Fitting an antibody to a mixed surface on a ubiquitin-like protein

A site that is partly hydrophobic and partly charged poses a double problem: a binder must cover the nonpolar side chains while supplying partners for polar groups that lose their water. Such a site was the subject here, on a ubiquitin-like domain-containing protein from the Nepetoideae. All structures and binding outcomes were computed, and none was checked by experiment.

The target, possibly one domain of a longer protein: MEGRATTSGKSRLDQPLQHKTVVAIKSQDGDTAYYRVEREKKIGVLLSIYCKGRNIKKSDVTFIHDGVRIQPTKTFIQLGIKDGDEIDAMVHQNGGGYLC

The starting antibody Fv: VH: DVQLQESGPSLVKPSQTLSLTCSVTGDPDTVLVWSWIRKFPGNRLEYMGFVIYSGKTKYNPSLKSRISITRDTSKNQYYLDLNSVTTEDTATYYCANDNLNYWGQGTLVTVSA VL: DIVLTQSPATLSVTPGNSVSLSCRASQSVSRSLHWYQQKSHESPRLLIKYASVLESGIPSRFSGSGSGTDFTLSINSVETEDFGMYFCQQRSGFPFTFGGGTKLEIK

In silico complex, binder last:
Amino acid sequence: MEGRATTSGKSRLDQPLQHKTVVAIKSQDGDTAYYRVEREKKIGVLLSIYCKGRNIKKSDVTFIHDGVRIQPTKTFIQLGIKDGDEIDAMVHQNGGGYLC
Amino acid sequence: DVQLQESGPSLVKPSQTLSLTCSVTGDPDTVLVWSWIRKFPGNRLEYMGFVIYSGKTKYNPSLKSRISITRDTSKNQYYLDLNSVTTEDTATYYCANDNLNYWGQGTLVTVSA
Amino acid sequence: DIVLTQSPATLSVTPGNSVSLSCRASQSVSRSLHWYQQKSHESPRLLIKYASVLESGIPSRFSGSGSGTDFTLSINSVETEDFGMYFCQQRSGFPFTFGGGTKLEIK
Repeated sequence: MEGRATTSGKSRLDQPLQHKTVVAIKSQDGDTAYYRVEREKKIGVLLSIYCKGRNIKKSDVTFIHDGVRIQPTKTFIQLGIKDGDEIDAMVHQNGGGYLC
Repeated sequence: DVQLQESGPSLVKPSQTLSLTCSVTGDPDTVLVWSWIRKFPGNRLEYMGFVIYSGKTKYNPSLKSRISITRDTSKNQYYLDLNSVTTEDTATYYCANDNLNYWGQGTLVTVSA
Repeated sequence: DIVLTQSPATLSVTPGNSVSLSCRASQSVSRSLHWYQQKSHESPRLLIKYASVLESGIPSRFSGSGSGTDFTLSINSVETEDFGMYFCQQRSGFPFTFGGGTKLEIK
């Protein structure tokens, strides 16, 4: 019997390290991106990576966690972000389109 | 770098289950989403579904309850099961990590009596 | 399902000339439109992500533009290695769908 569809192999990868976690950024059109981040780092770094990969200006995006707008200077720990938590990205589309 | 390789039978009879394995090598810890895509004769591509690092899945409704995508993280392997196949399931099957742009080489599966 | 219509179905070009390939979506996909190249006997290769972002390792002669429903892949000064199939894909709405492809062939 092959080890198909089992949980027996969940070791280092599936156990969050004290300093790392996985977060998701969900766009309003349903596109979701997953990132493995260091919990003690400021979230603004992740938000910059997200925008750069999409060629979007950060000022044109609002990031929300648990209904609250994210302050980019906060760490993932300070925001209370847990493994697998989702961050909503709301892109503003006022006449000017996307710029990053 | 991440490398992917599909393996499994090249010939499956109608009504049987098509079962494929995607083996991942290189730097698998950076990969969080795994997909299965197929290409039919005539160059039509179909996104079949994905499994994320947590084991959660999402499947193309066109495949309904016929599809199952699973993983074994200890082996860095991802699996496709497609039940009750017909000749219309003949295609080249790819595993991919769409987020990181890595594709396997593809494996042709022919469904015929 | 979001339908992507690619045109033309076949595009013949002499190497050194430039081309543009079209992809139109049945509804807005915002900028979640991605371009792939597939040569004979090879797997698809991501060229452009999010309409206009060049993937690492892809030559700069490739570029993408568009937003919403109308998208263009441009290839400046086509090289012999560029011949093959080109597919667009949207990831705005699940299931993620592909266009029918454009075959780029030598004239």

Antibody residues are marked HC (heavy chain) or LC (light chain) and numbered sequentially along each chain; unmarked residues are the target's. Initially, HC lay against strands bearing Val22, Tyr34, Tyr35 and Arg36, while LC faced Asp29, Asp31 and the helical Arg54. Each design was made from the best so far, called the parent.

The first change was LC S32G, in CDR-L1, where serine only grazed Asp29 and Asp31. The design was predicted to come out far behind the parent, and no reliable pose emerged. Glycine removes a hydroxyl and loosens the backbone, either of which may have mattered beside two carboxylates.

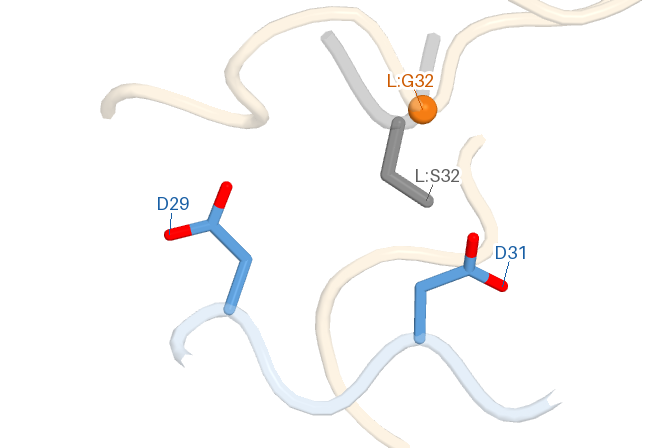
LC S32G beside target Asp29 and Asp31, with the old side chain gray, the new one orange and target residues blue. Only one of the repeated predictions is pictured each time, with dashes for its possible hydrogen bonds; the discussion ignores those that don't recur across predictions.

HC Y53W came together with LC S30G/S52N. HC Tyr53, in CDR-H2, had rested on Val22, while LC Ser30 brushed Asp29 and LC Ser52 brushed Asn55. This variant was expected to bind more tightly, and it became the parent. In a shifted pose, the tryptophan reached both Val22 and Asp83, LC Gly30 and LC Asn52 made only light contact, and the LC Arg31 backbone gained a hydrogen bond to Asp29. The broader ring plausibly covered more surface, though no change could be credited alone.

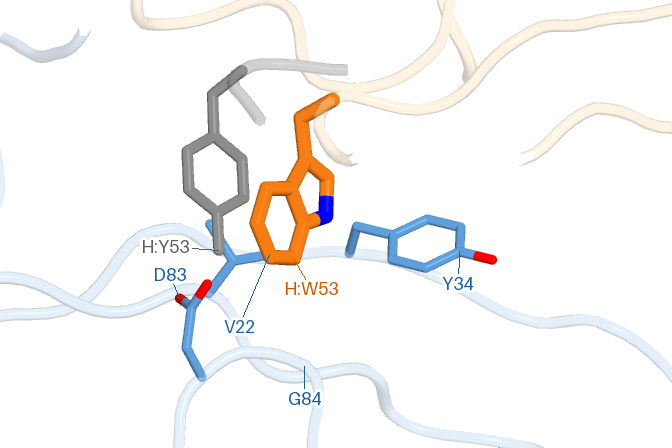
HC Y53W with target Val22, Tyr34, Asp83 and Gly84.

Next came HC D29E/T30D with LC R91S. In CDR-H1, HC Asp29 had bonded to Arg36 through its backbone and HC Thr30 had no lasting contact; in CDR-L3, LC Arg91 skimmed Gly30 and Asp31. The predicted verdict was a gain, and all three changes were kept. The HC contacts were unchanged, but LC Ser91 hydrogen-bonded to Asp31. LC Ser32 now bonded to Asp29 and packed against Asp31, and LC Asn52 bonded to Asn55. Replacing bulky arginine may have let small polar groups settle closer, although the acidic HC changes could also have helped.

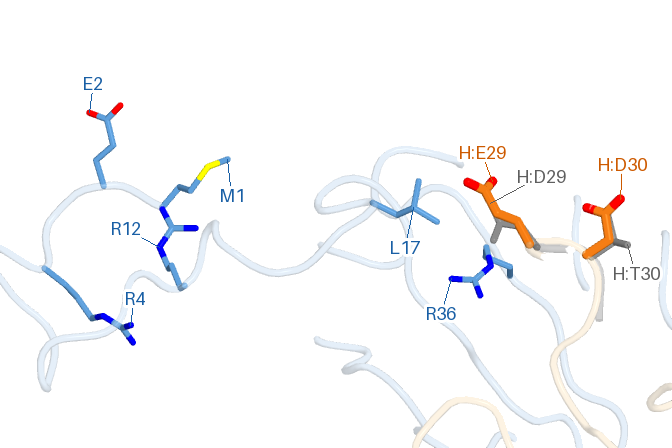
HC D29E/T30D with target Met1, Glu2, Arg4, Arg12, Leu17 and Arg36.

LC G30S/N52S/V53I altered a glycine lightly touching Asp29 and two CDR-L2 residues: the asparagine bonded to Asn55 and the valine lying against Gly53, Arg54 and Asn55. The prediction put this design far behind the parent, without a credible pose. Serine might have been too short to reach Asn55, or isoleucine too large for the helix surface. Both serines had been present at the start, however, so neither ruled out a pose in itself.

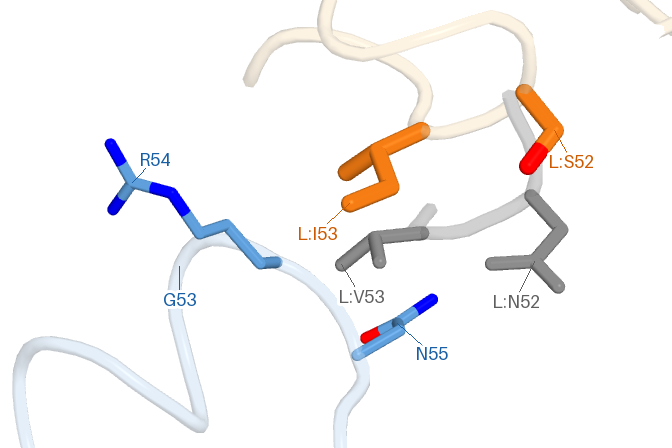
LC V53I/N52S near target Gly53, Arg54 and Asn55.

LC N52S/V53Q/S91R changed the same CDR-L2 pair, along with the serine bonded to Asp31. Modelled binding was much weaker, and the placement was again uncertain. Two hydrogen-bonding side chains and a compact hydrophobic one had been replaced at once, so the cause could not be isolated. Arginine can pair with aspartate, but here it had previously made only slight contact.

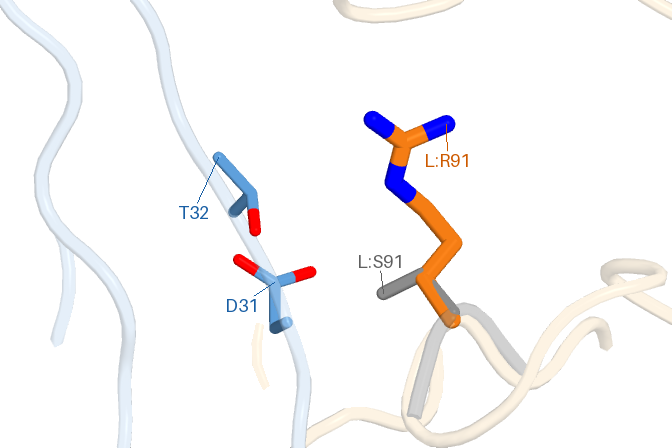
LC S91R near target Asp31 and Thr32, with the variant laid onto the parent's pose.

HC P28T replaced a CDR-H1 proline that had no persistent target contact. The computed verdict was neutral, and the parent stayed. Although the pose moved, threonine found no partner either, suggesting that the proline's rigidity was not essential.

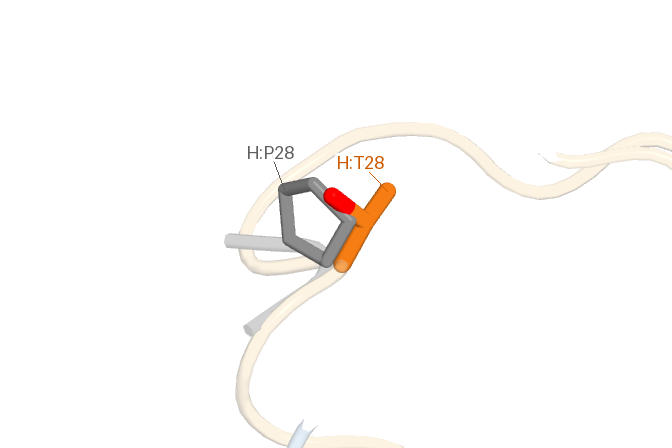
HC P28T, with no target residue near enough to draw.

HC S54N changed a CDR-H2 serine that likewise made no steady contact. This design was predicted to come out ahead and became the parent. Asparagine also stayed clear of the target, so the contacts did not explain the gain; an effect on the loop carrying HC Trp53 was one possibility.

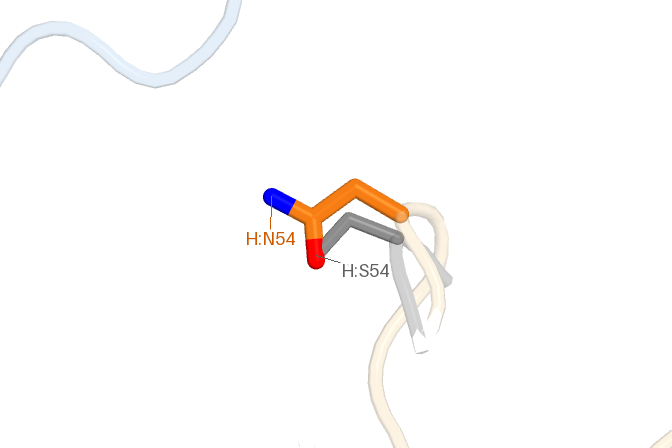
HC S54N, with no target residue within drawing range.

HC V33I was combined with LC Y50W/S92A. HC Val33 had packed against Tyr34, LC Tyr50 had both packed against and hydrogen-bonded to Asp31 and Arg54, and LC Ser92 had bonded to the Asp29 backbone. The variant was expected to bind far less tightly, and it gave no dependable pose. Losing two hydroxyls was a likely cause, since tryptophan cannot copy tyrosine's bonding geometry and alanine has no polar side chain. Crowding by isoleucine was also possible.

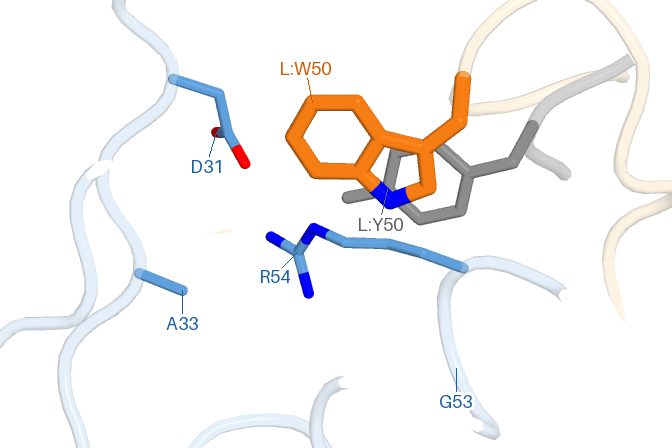
LC Y50W among target Asp31, Ala33, Gly53 and Arg54.

LC R31D reversed the charge of a CDR-L1 residue that bonded to Asp29 through its own backbone and also to the backbone of Arg54. The predicted verdict was a large loss. The aspartate formed a salt bridge with Lys74 in a shifted pose, but the LC Ser32 backbone lost Asp29, LC Tyr50 lost its bond to Arg54, and LC Val53 left Gly53. A carboxylate cannot donate a hydrogen bond to a backbone carbonyl and was probably repelled by Asp29 and Asp31. One new ion pair apparently did not repay the disrupted network.

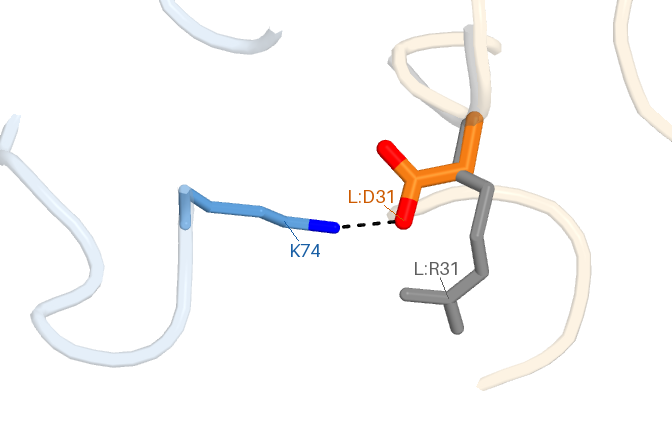
LC R31D and target Lys74, with the old binder laid onto the new pose.

HC L32Y enlarged the CDR-H1 leucine nestled among Val22, Tyr34, Tyr35 and Arg36. The prediction placed it behind the parent. Tyrosine kept all those neighbors and added a hydrogen bond to the Tyr34 backbone, so the contacts alone did not account for the loss. Perhaps the rigid ring fitted less comfortably, or burying its hydroxyl cost more than the bond returned.

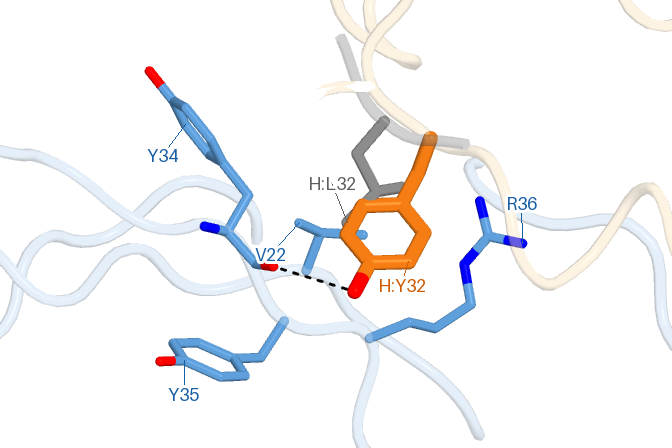
HC L32Y among target Val22, Tyr34, Tyr35 and Arg36.

HC L32I with LC K49N/Y50P changed that leucine, a framework lysine grazing Gly53, and the tyrosine bridging Asp31 and Arg54. Computed binding was far weaker, with no trustworthy pose. Proline offers neither an aromatic face nor a hydroxyl and constrains the backbone, which made it a leading suspect, but the other changes were not tested separately.

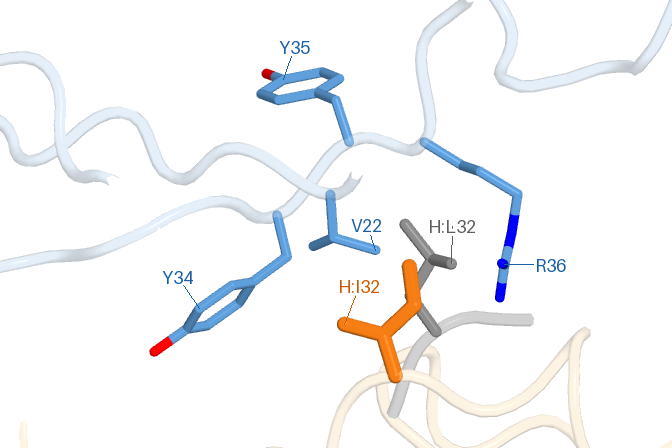
HC L32I beside target Val22, Tyr34, Tyr35 and Arg36.

HC P28T was then tried on the current parent, whose proline still lacked a steady contact. The modelled verdict was neutral once more. Threonine again remained unengaged, consistent with a tolerant position outside the interface.

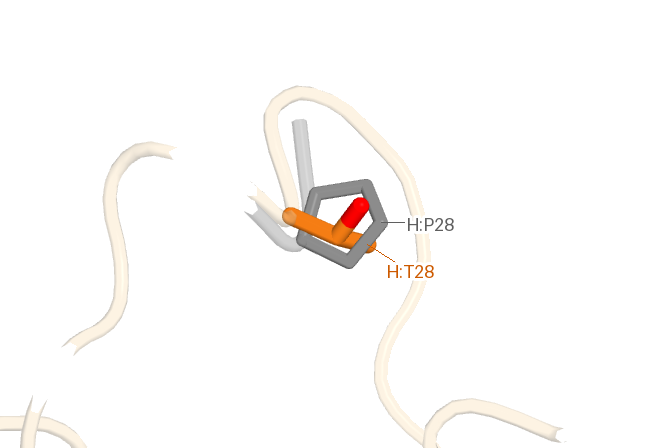
HC P28T in the parent carrying HC Asn54, with no target residue close enough to show.

HC I52R replaced a CDR-H2 isoleucine that by now only brushed Tyr34. It was predicted to come out level with the parent and was not kept. The pose shifted, and arginine both packed against Tyr34 and hydrogen-bonded to it. The cost of dehydrating and ordering a long, charged side chain may have cancelled these contacts.

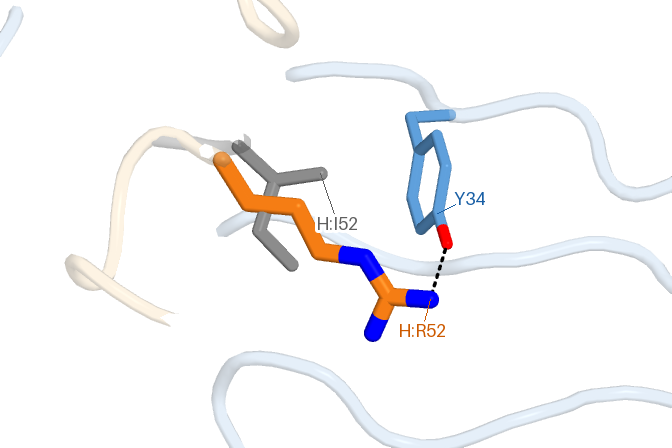
HC I52R beside target Tyr34.

HC V31I added a methylene to a CDR-H1 residue with no regular target contact. The variant was expected to bind about as tightly, so the parent was retained. Despite a change in pose, isoleucine was no more engaged, and its extra carbon presumably had no target surface to cover.

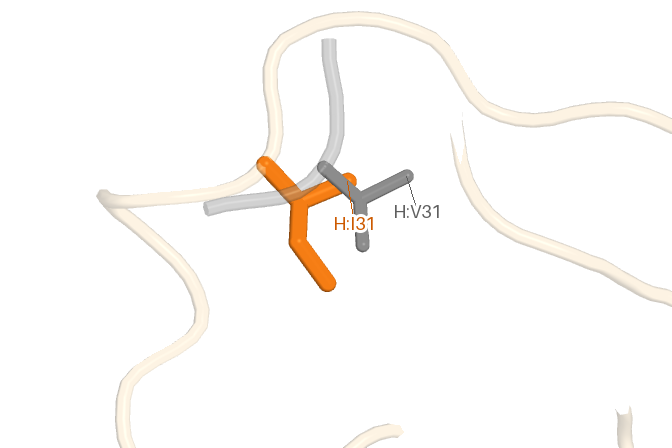
HC V31I, with no target residue near enough to appear.

HC E29D was paired with LC V29I/S92N. HC Glu29 now only skimmed Arg36, LC Val29 grazed Asp29, and LC Ser92 bonded to the Asp29 backbone. The predicted verdict was a large loss. In a shifted pose, HC Asp29 made a backbone bond to Arg36, but LC Ile29 and LC Asn92 touched the target only lightly. LC Ser32 lost its backbone bond to Asp29 and its packing on Asp31, and LC Asn52 lost its bond to Asn55. The larger LC side chains may have displaced this close network, though neither was tried alone.

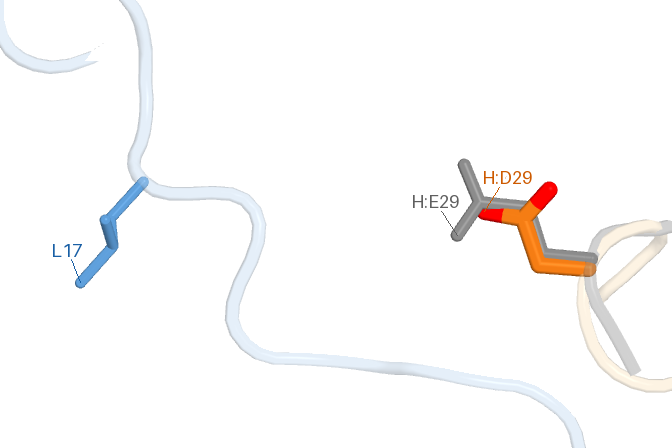
HC E29D with target Leu17.

The best design overall therefore carried HC D29E/T30D/Y53W/S54N and LC S30G/S52N/R91S. It was predicted to bind far better than the start, with a confidently modelled interface.

Its sequence: VH: DVQLQESGPSLVKPSQTLSLTCSVTGDPEDVLVWSWIRKFPGNRLEYMGFVIWNGKTKYNPSLKSRISITRDTSKNQYYLDLNSVTTEDTATYYCANDNLNYWGQGTLVTVSA VL: DIVLTQSPATLSVTPGNSVSLSCRASQSVGRSLHWYQQKSHESPRLLIKYANVLESGIPSRFSGSGSGTDFTLSINSVETEDFGMYFCQQSSGFPFTFGGGTKLEIK

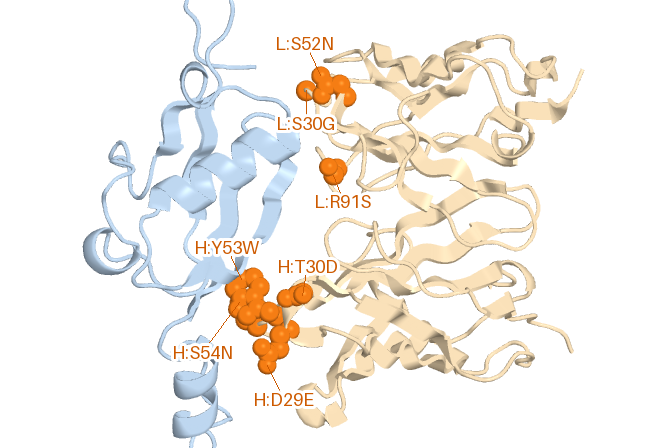
The final complex, with the target pale blue, the binder pale orange and side chains that differ from the start as orange spheres.

For this target, the predictions favored nonpolar packing from HC: Leu32 among Val22, Tyr34, Tyr35 and Arg36, Val33 against Tyr34, and the broad ring of Trp53 covering Val22, Tyr34 and Gly84 while bonding to Asp83. HC Asn54 was preferred for reasons that remained unclear.

From LC, they favored small hydroxyl side chains around Asp29 and Asp31, supplied by Ser32, Ser91 and Ser92 of that chain. LC Tyr50 bridged Asp31 and Arg54, LC Arg31 held Asp29 and the Arg54 backbone, LC Asn52 paired with Asn55, and compact LC Val53 lay against the helix. Several of these preferences rested on combined changes. The predictions argued against an acid at LC 31, glycine at LC 32 and tyrosine at HC 32, and against combinations that stripped hydroxyls from the polar network or crowded it. An added hydrogen bond or salt bridge was not enough by itself to improve predicted binding.